The target is a DUF982 domain-containing protein from Sinorhizobium.

Target sequence: MKEIPWRIALSVRLQNGIERRFCGPYDALDFLEHEWPNHGRRYYQAVRDCRAALSRLQTAEVARLSFIDACIEASMPFAETRGSHTPALRKGTSARRRY

Starting antibody Fv, numbered sequentially along each chain: VH: EVKLEESGGGLVQPGGSMKLSCAASGFTFSNVEMDWVRQSPEKGLEWVAEIKTKFMNYAIHYAESVKGRFTVSRDDSKSSVYLQMNSLRAEDTGIYYCSGGSGLYWGQGTLVTVSA VL: QVVLTQSPGIMSASPGEKVTITCSASSSLRYMYWFQQKPGTSPKLWIYSTSILESGVPARFRGSGSGTSYSLTISRMEAEDAATYYCQQDYSDPVTFGGGTKLEIK

Predicted complex (target, then binder):
């Protein structure tokens, strides 16, 4: 399975307080399926759209928006990572959306 | 295999009470938000209530038409969701489904008839 | 709440005909769900995210639309496609359904 990098990655504060960078729908889907705390409407939307993007039935940007909605549903603050296509020598720890 | 099975429907007089049950299997019930949806020939499909997971403090929302009369609850240890219906009216008549997974999972439905 | 208006309420189509069912929303949405229901059975999720077919749904089905205007299209009607189709939204609270379109085979 091959990642489809988002143009702008996301940095998310997880329930345990750790910040984790998500770079595309493959990365997001793996986390949704194995570690997501609550399966509400936005969770299922994100899972479906990430899978559809990896199968090229949906755009990666729609999957990104659906993943953002799932983060909001689960009360996980997020920020868009500036300079998101820089080779990943560091976690996405830069700017966050204010809550 | 995911299975949802509703029970408890039947005939009831206006003003009466009835409790519906939905037993779930084939998925991790405690992580999944659950809904009640009803269906009648006059109104088609109508969302009735939702109950969220423990992570969301079991938050509950009702359709305006049933607020104050219906109470939804869940028991994660029994993988079950319930709908207590009080002060029933003729317009509450219909097939009641439990549903989960944002429309992925539906039971077979249980018929509730409110008639004098 | 968002009112979903489906058109037509009832229609018939011959085998091989193209079928289009519409769903109009009272306010702008970002996506739409479609459900298929046959008599005596519960609804089945058919299309999600406006255009993505649920697993097992035949490729002759298409979903499209944006904003306030959505449609479900069957490129070539088959007998097994006779059912009632509902659009549904959960973008704006509360969840609402369209009134349904009963599709019959001629």
């Amino acid at each position: 399975m091959k990642e489809i990098p988002w143009r702008i990655a996301l940095s998310v504060r997880l329930q345990n307080g750790i910040e984790r960078r998500f770079c595309g729908p493959y990365d997001a889907l793996d986390f949704l399926e194995h570690e997501w705390p609550n399966h509400g409407r936005r969770y299922y939307q994100a899972v479906r759209d990430c899978r559809a993007a990896l199968s090229r039935l949906q755009t990666a940007e729609v999957a990104r928006l659906s993943f953002i909605d799932a983060c909001i549903e689960a009360s996980m603050p997020f920020a868009e990572t500036r300079g998101s296509h820089t080779p990943a020598l560091r976690k996405g720890t830069s700017a966050r959306r204010r809550y | 295999e995911v299975k949802l099975e509703e029970s408890g429907g039947g005939l009831v007089q206006p003003g009466g009470s009835m409790k519906l049950s939905c037993a779930a299997s084939g998925f991790t019930f405690s992580n999944v938000e659950m809904d009640w949806v009803r269906q009648s020939p006059e109104k088609g499909l109508e969302w009735v209530a939702e109950i969220k997971t423990k992570f969301m403090n079991y938050a509950i929302h009702y359709a305006e038409s049933v607020k104050g009369r219906f109470t939804v609850s869940r028991d994660d240890s029994k993988s079950s969701v319930y709908l207590q219906m009080n002060s029933l009216r003729a317009e509450d008549t219909g097939i009641y489904y439990c549903s989960g997974g944002s429309g992925l999972y539906w039971g077979q439905g249980t018929l509730v008839t409110v008639s004098a | 709440q968002v009112v979903l208006t489906q058109s037509p309420g009832i229609m018939s189509a011959s085998p091989g005909e193209k079928v289009t069912i519409t769903c109009s929303a009272s306010s702008s949405l970002r996506y739409m769900y479609w459900f298929q229901q046959k008599p005596g059975t519960s609804p089945k999720l058919w299309i999600y995210s406006t255009s993505i077919l649920e697993s097992g749904v035949p490729a002759r089905f298409r979903g499209s639309g944006s904003g306030t205007s959505y449609s479900l299209t069957i490129s070539r009607m088959e007998a097994e496609d006779a059912a009632t189709y509902y659009c549904q939204q959960d973008y704006s609270d509360p969840v609402t359904f369209g009134g349904g379109t009963k599709l019959e085979i001629k």

Every structure and every effect on binding described here comes from computation rather than experiment.

## Design 1

What does the CDR-L3 replacement VL Y91W do to predicted affinity?

It makes little difference, and the baseline stays. VL Tyr91 only grazes target Arg42, whereas tryptophan rests against it and forms a backbone hydrogen bond. The added contact brings no clear benefit.

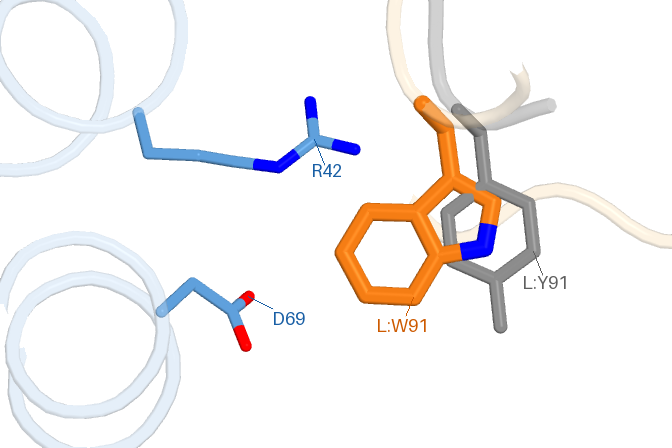
VL Y91W beside target Arg42 and Asp69, with the old side chain gray, the new one orange and target residues blue. Throughout, dashed lines are the polar contacts of just the one model drawn; a bond that most other predictions lack is treated as absent in the text.

## Design 2

How does VH G101R, in CDR-H3, compare with the baseline?

It scores far below and is dropped. The backbone of VH Gly101 hydrogen-bonds to target Arg48, but with arginine the complex cannot be modelled reliably. There may be too little room for a side chain.

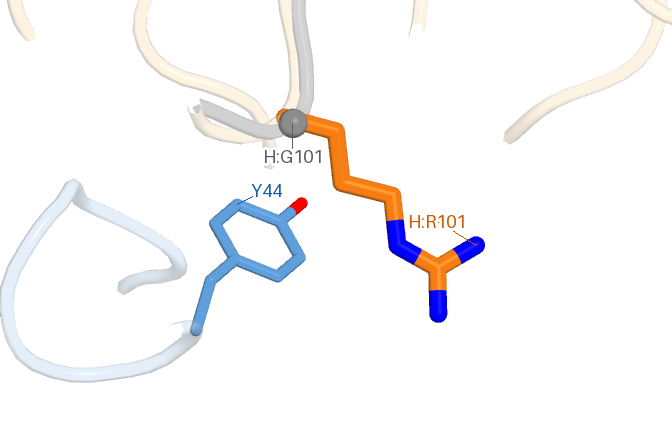
VH G101R near target Tyr44.

## Design 3

What happens with a much smaller side chain, in VH G101A?

This too comes out far behind in the prediction. No dependable structure shows whether the bond to target Arg48 survives. Alanine adds only a methyl group, suggesting a very tight fit or a backbone shape that needs glycine.

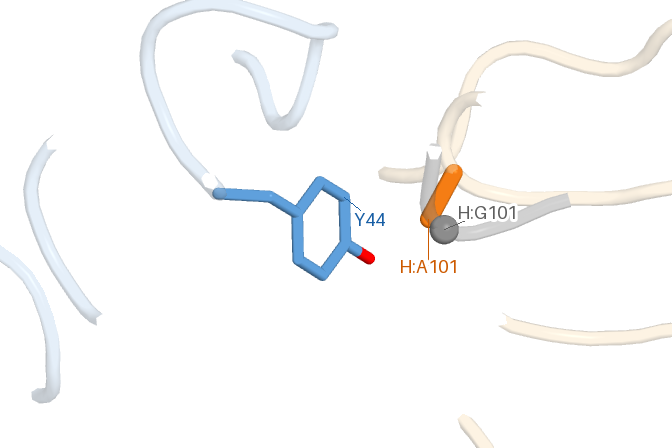
VH G101A overlaid on the baseline's pose, near target Tyr44.

## Design 4

How does VL Y91N fare?

It scores about level with the baseline and is not kept. Asparagine, like tyrosine, makes only glancing contact with target Arg42, so an aromatic ring seems dispensable here.

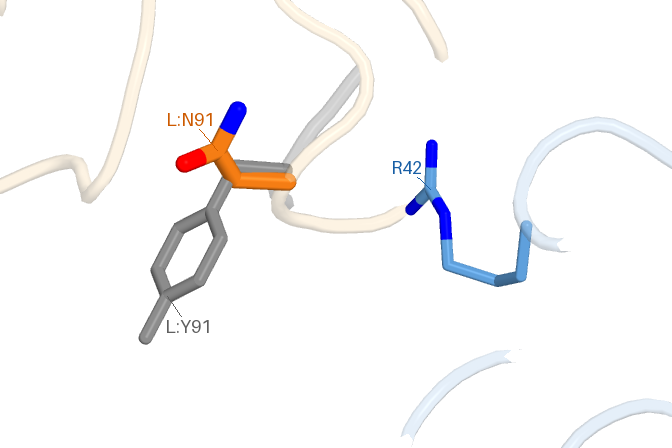
VL Y91N beside target Arg42.

## Design 5

What follows from VH T53N, in CDR-H2?

Predicted affinity decreases sharply. VH Thr53 lies against target Asn38 and hydrogen-bonds to it, while the asparagine design has no trustworthy placement. Both residues are polar, so threonine's compact shape or hydroxyl position probably matters.

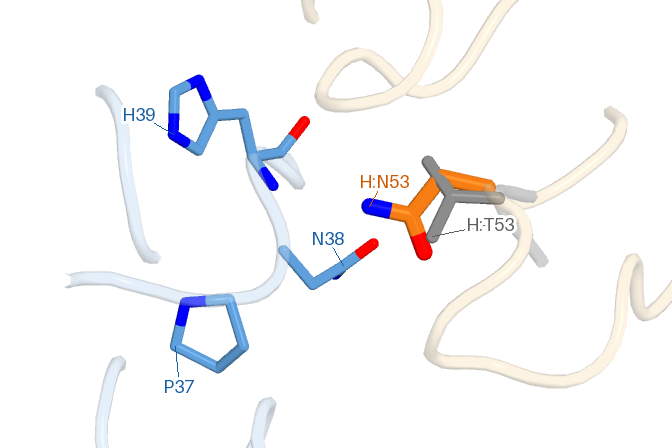
VH T53N overlaid on the baseline's pose, with target Pro37, Asn38 and His39.

## Design 6

What is the effect of pairing VH D35N with VL S49A?

The pair is predicted to be very harmful. In the baseline, VH Asp35 forms a salt bridge with target Arg41, and VL Ser49 hydrogen-bonds to target Asp49 and Gln58. With the charge and the hydroxyl removed, no reliable complex emerges, and either loss could be responsible.

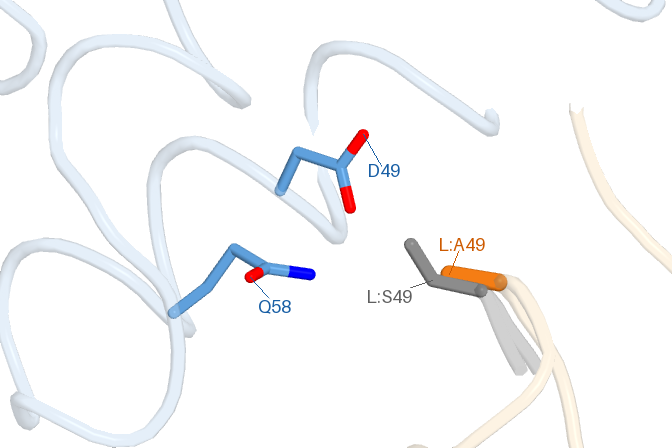
VL S49A with target Asp49 and Gln58.

## Design 7

Where does VH F55Y, in CDR-H2, stand against the baseline?

It is superior by the score and becomes the baseline. Tyrosine keeps phenylalanine's packing against target Gln15, Pro37, Asn38 and Ala74, and adds a hydrogen bond to the Ala74 backbone. The gain plausibly comes from a hydroxyl finding a partner while the ring stays seated.

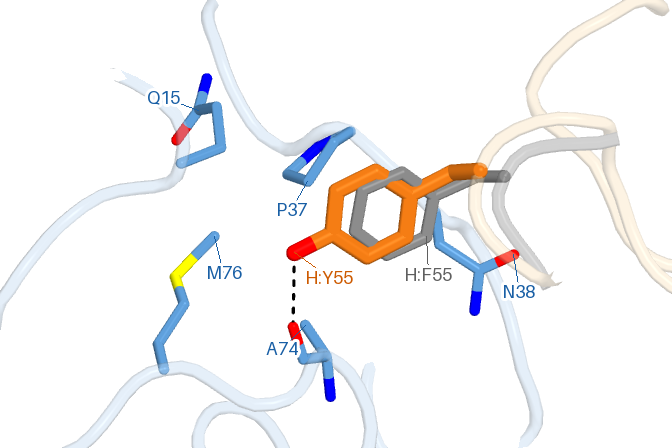
VH F55Y among target Gln15, Pro37, Asn38, Ala74 and Met76.

## Design 8

How does an aromatic ring at a nearby position, VH T53F, perform?

It is far inferior by the score. Phenylalanine lacks a hydroxyl to reproduce threonine's hydrogen bond with target Asn38, and its bulk may crowd that loop. The modelled arrangement is too uncertain to confirm either explanation.

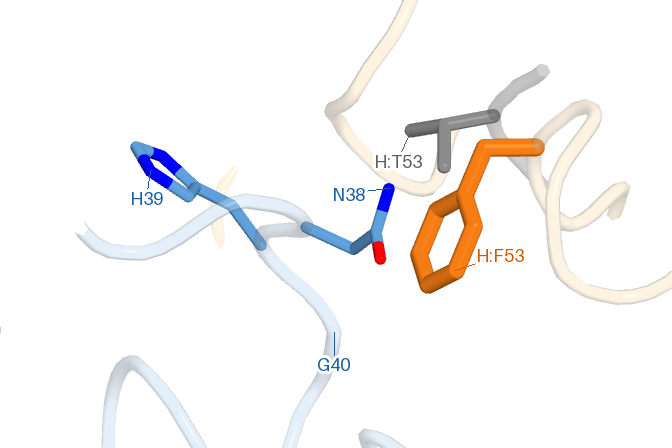
VH T53F beside target Asn38, His39 and Gly40.

## Design 9

What does VH G101V do?

Predicted affinity decreases steeply. Glycine's backbone bond to target Arg48 gives way to a model with no settled binding position. Branched valine presumably meets the same limit on space or backbone shape as alanine and arginine.

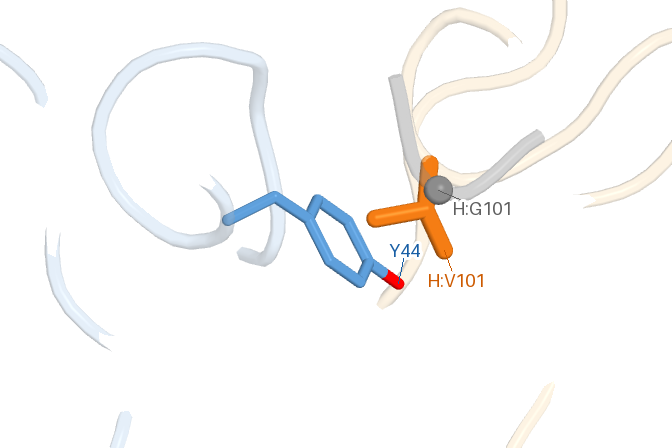
VH G101V overlaid on the baseline's pose, near target Tyr44.

## Design 10

How does the prediction respond to VL I52Y, in CDR-L2?

The design comes out far behind. VL Ile52 sits against target Ala52 and Gln58 in the baseline, whereas the tyrosine design cannot be placed with confidence. The longer ring may not fit there.

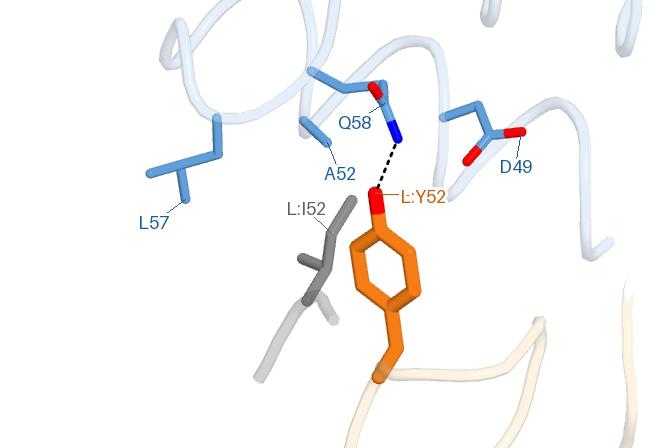
VL I52Y with target Asp49, Ala52, Leu57 and Gln58.

## Design 11

How does VH G101A fare now that the baseline carries VH Tyr55?

Again it scores far below. The baseline still bonds to target Arg48 through the glycine backbone, and alanine still yields no credible complex. The gain in CDR-H2 apparently cannot offset this replacement.

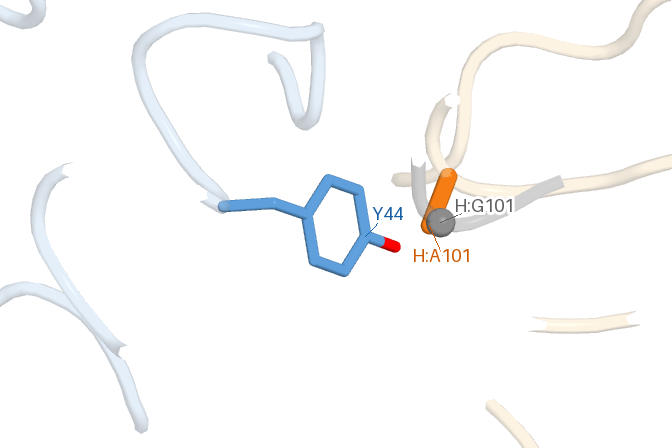
VH G101A superimposed on the baseline's pose, beside target Tyr44.

## Design 12

What results from combining VH S102A with VL Y91W?

The pair comes out ahead in the prediction, and both replacements join the baseline. VH Ala102 keeps serine's contact with target Tyr44 and its backbone bond to target Arg48, and also packs against target Arg41. VL Trp91 makes a backbone hydrogen bond to target Arg42, where tyrosine has no consistent contact.

Elsewhere, VL Tyr33 gains hydrogen bonds to target Gln45 and Arg48, and VL Ser49 gains one to Gln45, suggesting that the interface settles a little differently. VL Y91W alone is neutral on the starting design, but VH S102A is never tried alone, so the credit stays with the pair.

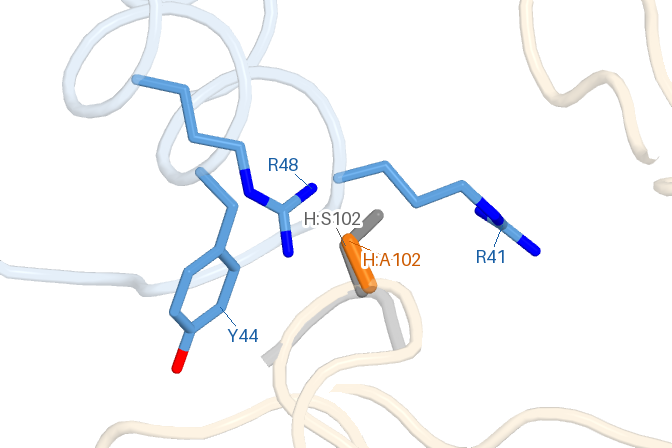
VH S102A with target Arg41, Tyr44 and Arg48.

## Design 13

How do VH N31S and VH A102R perform together?

They are predicted to be strongly harmful. In the baseline, VH Asn31 contacts target His39, and VH Ala102 touches target Arg41, Tyr44 and Arg48. The new design has no reliable pose. A bulky positive residue between two arginines is a plausible cause, though the replacements are not tested separately.

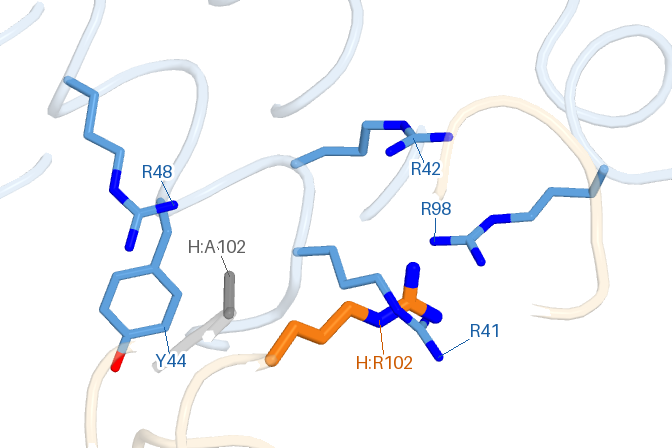
VH A102R overlaid on the baseline's pose, with target Arg41, Arg42, Tyr44 and Arg48.

## Design 14

What does VH N31K, in CDR-H1, do on its own?

Predicted affinity increases, and this design becomes the baseline. Lysine preserves both the packing and the backbone-to-backbone hydrogen bond with target His39, and adds a bond to the backbone of target Trp36. Its longer reach probably lets it donate to a carbonyl that asparagine misses.

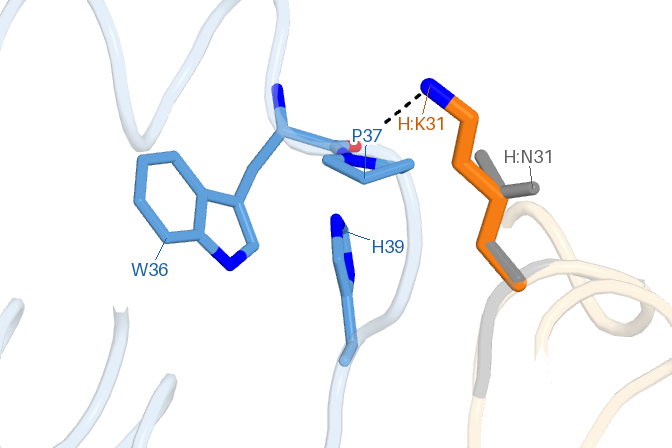
VH N31K beside target Trp36, Pro37 and His39.

## Design 15

How does VH T53Y, with both a ring and a hydroxyl, compare?

It scores far below the baseline. Tyrosine lies against target Asn38 and Gly40 but loses threonine's hydrogen bond to Asn38. VH Glu33 also loses its bond to that residue, while gaining a salt bridge to target Arg41. VH Lys31 loses its bond to target Trp36 and its packing on target His39. The large ring seems to unsettle its neighbours.

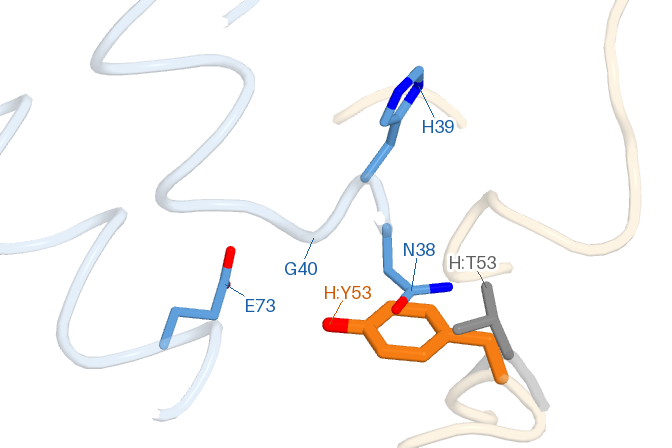
VH T53Y with target Asn38, His39, Gly40 and Glu73.

## Design 16

What happens when VH Y55M accompanies VL Y33H?

The design is inferior by the score. VH Met55 still touches target Gln15, Pro37 and Asn38, but loses both the packing and the hydrogen bond at target Ala74. VL His33 merely brushes target Gln45 and Arg48, where tyrosine hydrogen-bonds to Gln45. Also gone are the bond from VH Gly101 to target Arg48 and the salt bridge from VL Asp90 to target Arg42. Either replacement may contribute.

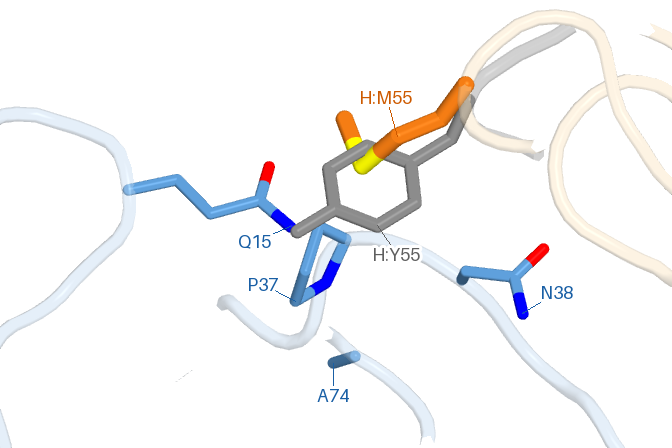
VH Y55M among target Gln15, Pro37, Asn38 and Ala74.

## Design 17

Where does the combination of VH Y55L and VL V95E land?

It falls far behind in the prediction. VH Leu55 retains contact with target Gln15 and Pro37 but gives up Asn38 and Ala74. VL Val95 rests against target Arg41, yet glutamate there finds no stable partner despite its opposite charge. That arginine gains a salt bridge with VL Asp93 and loses the one with VH Asp35. Both the reduced packing and this rearrangement could be costly.

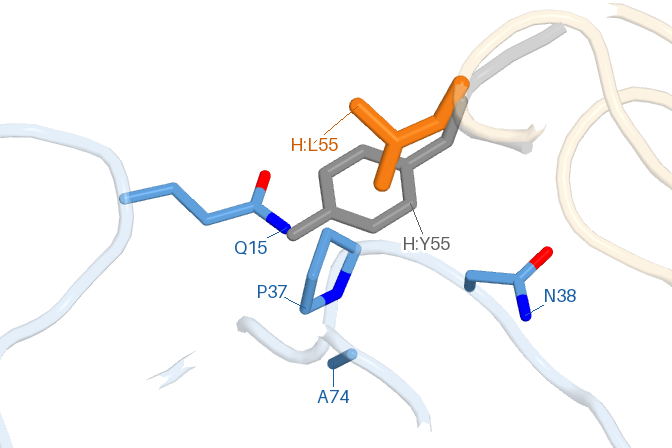
VH Y55L with target Gln15, Pro37, Asn38 and Ala74.

## Design 18

What do VH T53L and VL S49D do together?

Predicted affinity decreases greatly, so the baseline stands. There, VH Thr53 hydrogen-bonds to target Asn38, and VL Ser49 to target Gln45 and Asp49. Leucine's side chain cannot hydrogen-bond, and the new aspartate may repel target Asp49, but no dependable structure is available to check either idea.

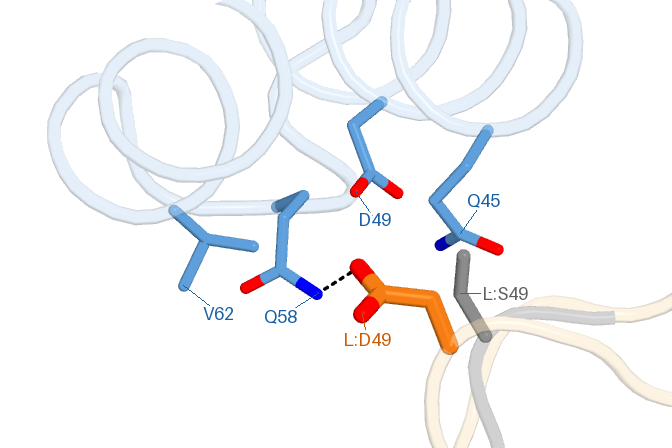
VL S49D with target Gln45, Asp49, Gln58 and Val62.

## What the predictions favor

Design 14 is the best overall and scores far above the start, with a confidently modelled interface. It carries VH N31K, F55Y and S102A, together with VL Y91W.

Final sequence: VH: EVKLEESGGGLVQPGGSMKLSCAASGFTFSKVEMDWVRQSPEKGLEWVAEIKTKYMNYAIHYAESVKGRFTVSRDDSKSSVYLQMNSLRAEDTGIYYCSGGAGLYWGQGTLVTVSA VL: QVVLTQSPGIMSASPGEKVTITCSASSSLRYMYWFQQKPGTSPKLWIYSTSILESGVPARFRGSGSGTSYSLTISRMEAEDAATYYCQQDWSDPVTFGGGTKLEIK

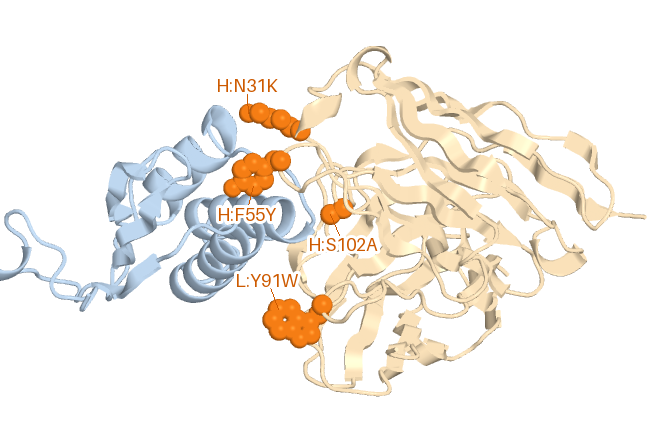
The whole final complex, with the target pale blue, the binder pale orange and side chains that differ from the start as orange spheres.

Along the target loop from Trp36 to Gly40, the predictions favor well-placed hydrogen bonds: a long donor such as VH Lys31, supported by VH Glu33 and compact VH Thr53. VH position 55 suits tyrosine, whose ring packs against this loop while it bonds to the backbone of target Ala74.

Against the target helix that begins at Arg41, they favor small CDR-H3 residues, with glycine at VH 101 and alanine at VH 102, the latter tested alongside VL Trp91. Acidic VH Asp35 and VL Asp90 pair with target Arg41, which VL Val95 also packs against, and VL Asp90 reaches target Arg42 too. VL Tyr31, Tyr33 and Ser49 supply hydrogen bonds across target Arg42, Gln45 and Asp49, while VL 91 is comparatively tolerant.

The predictions argue against adding a side chain at VH 101, enlarging VH Thr53 or placing tyrosine at VL 52. On the weaker evidence of paired replacements, they also disfavor arginine at VH 102, glutamate at VL 95, neutralizing VH Asp35, removing the ring at VH 55, and giving up the hydroxyls of VL Tyr33 or Ser49.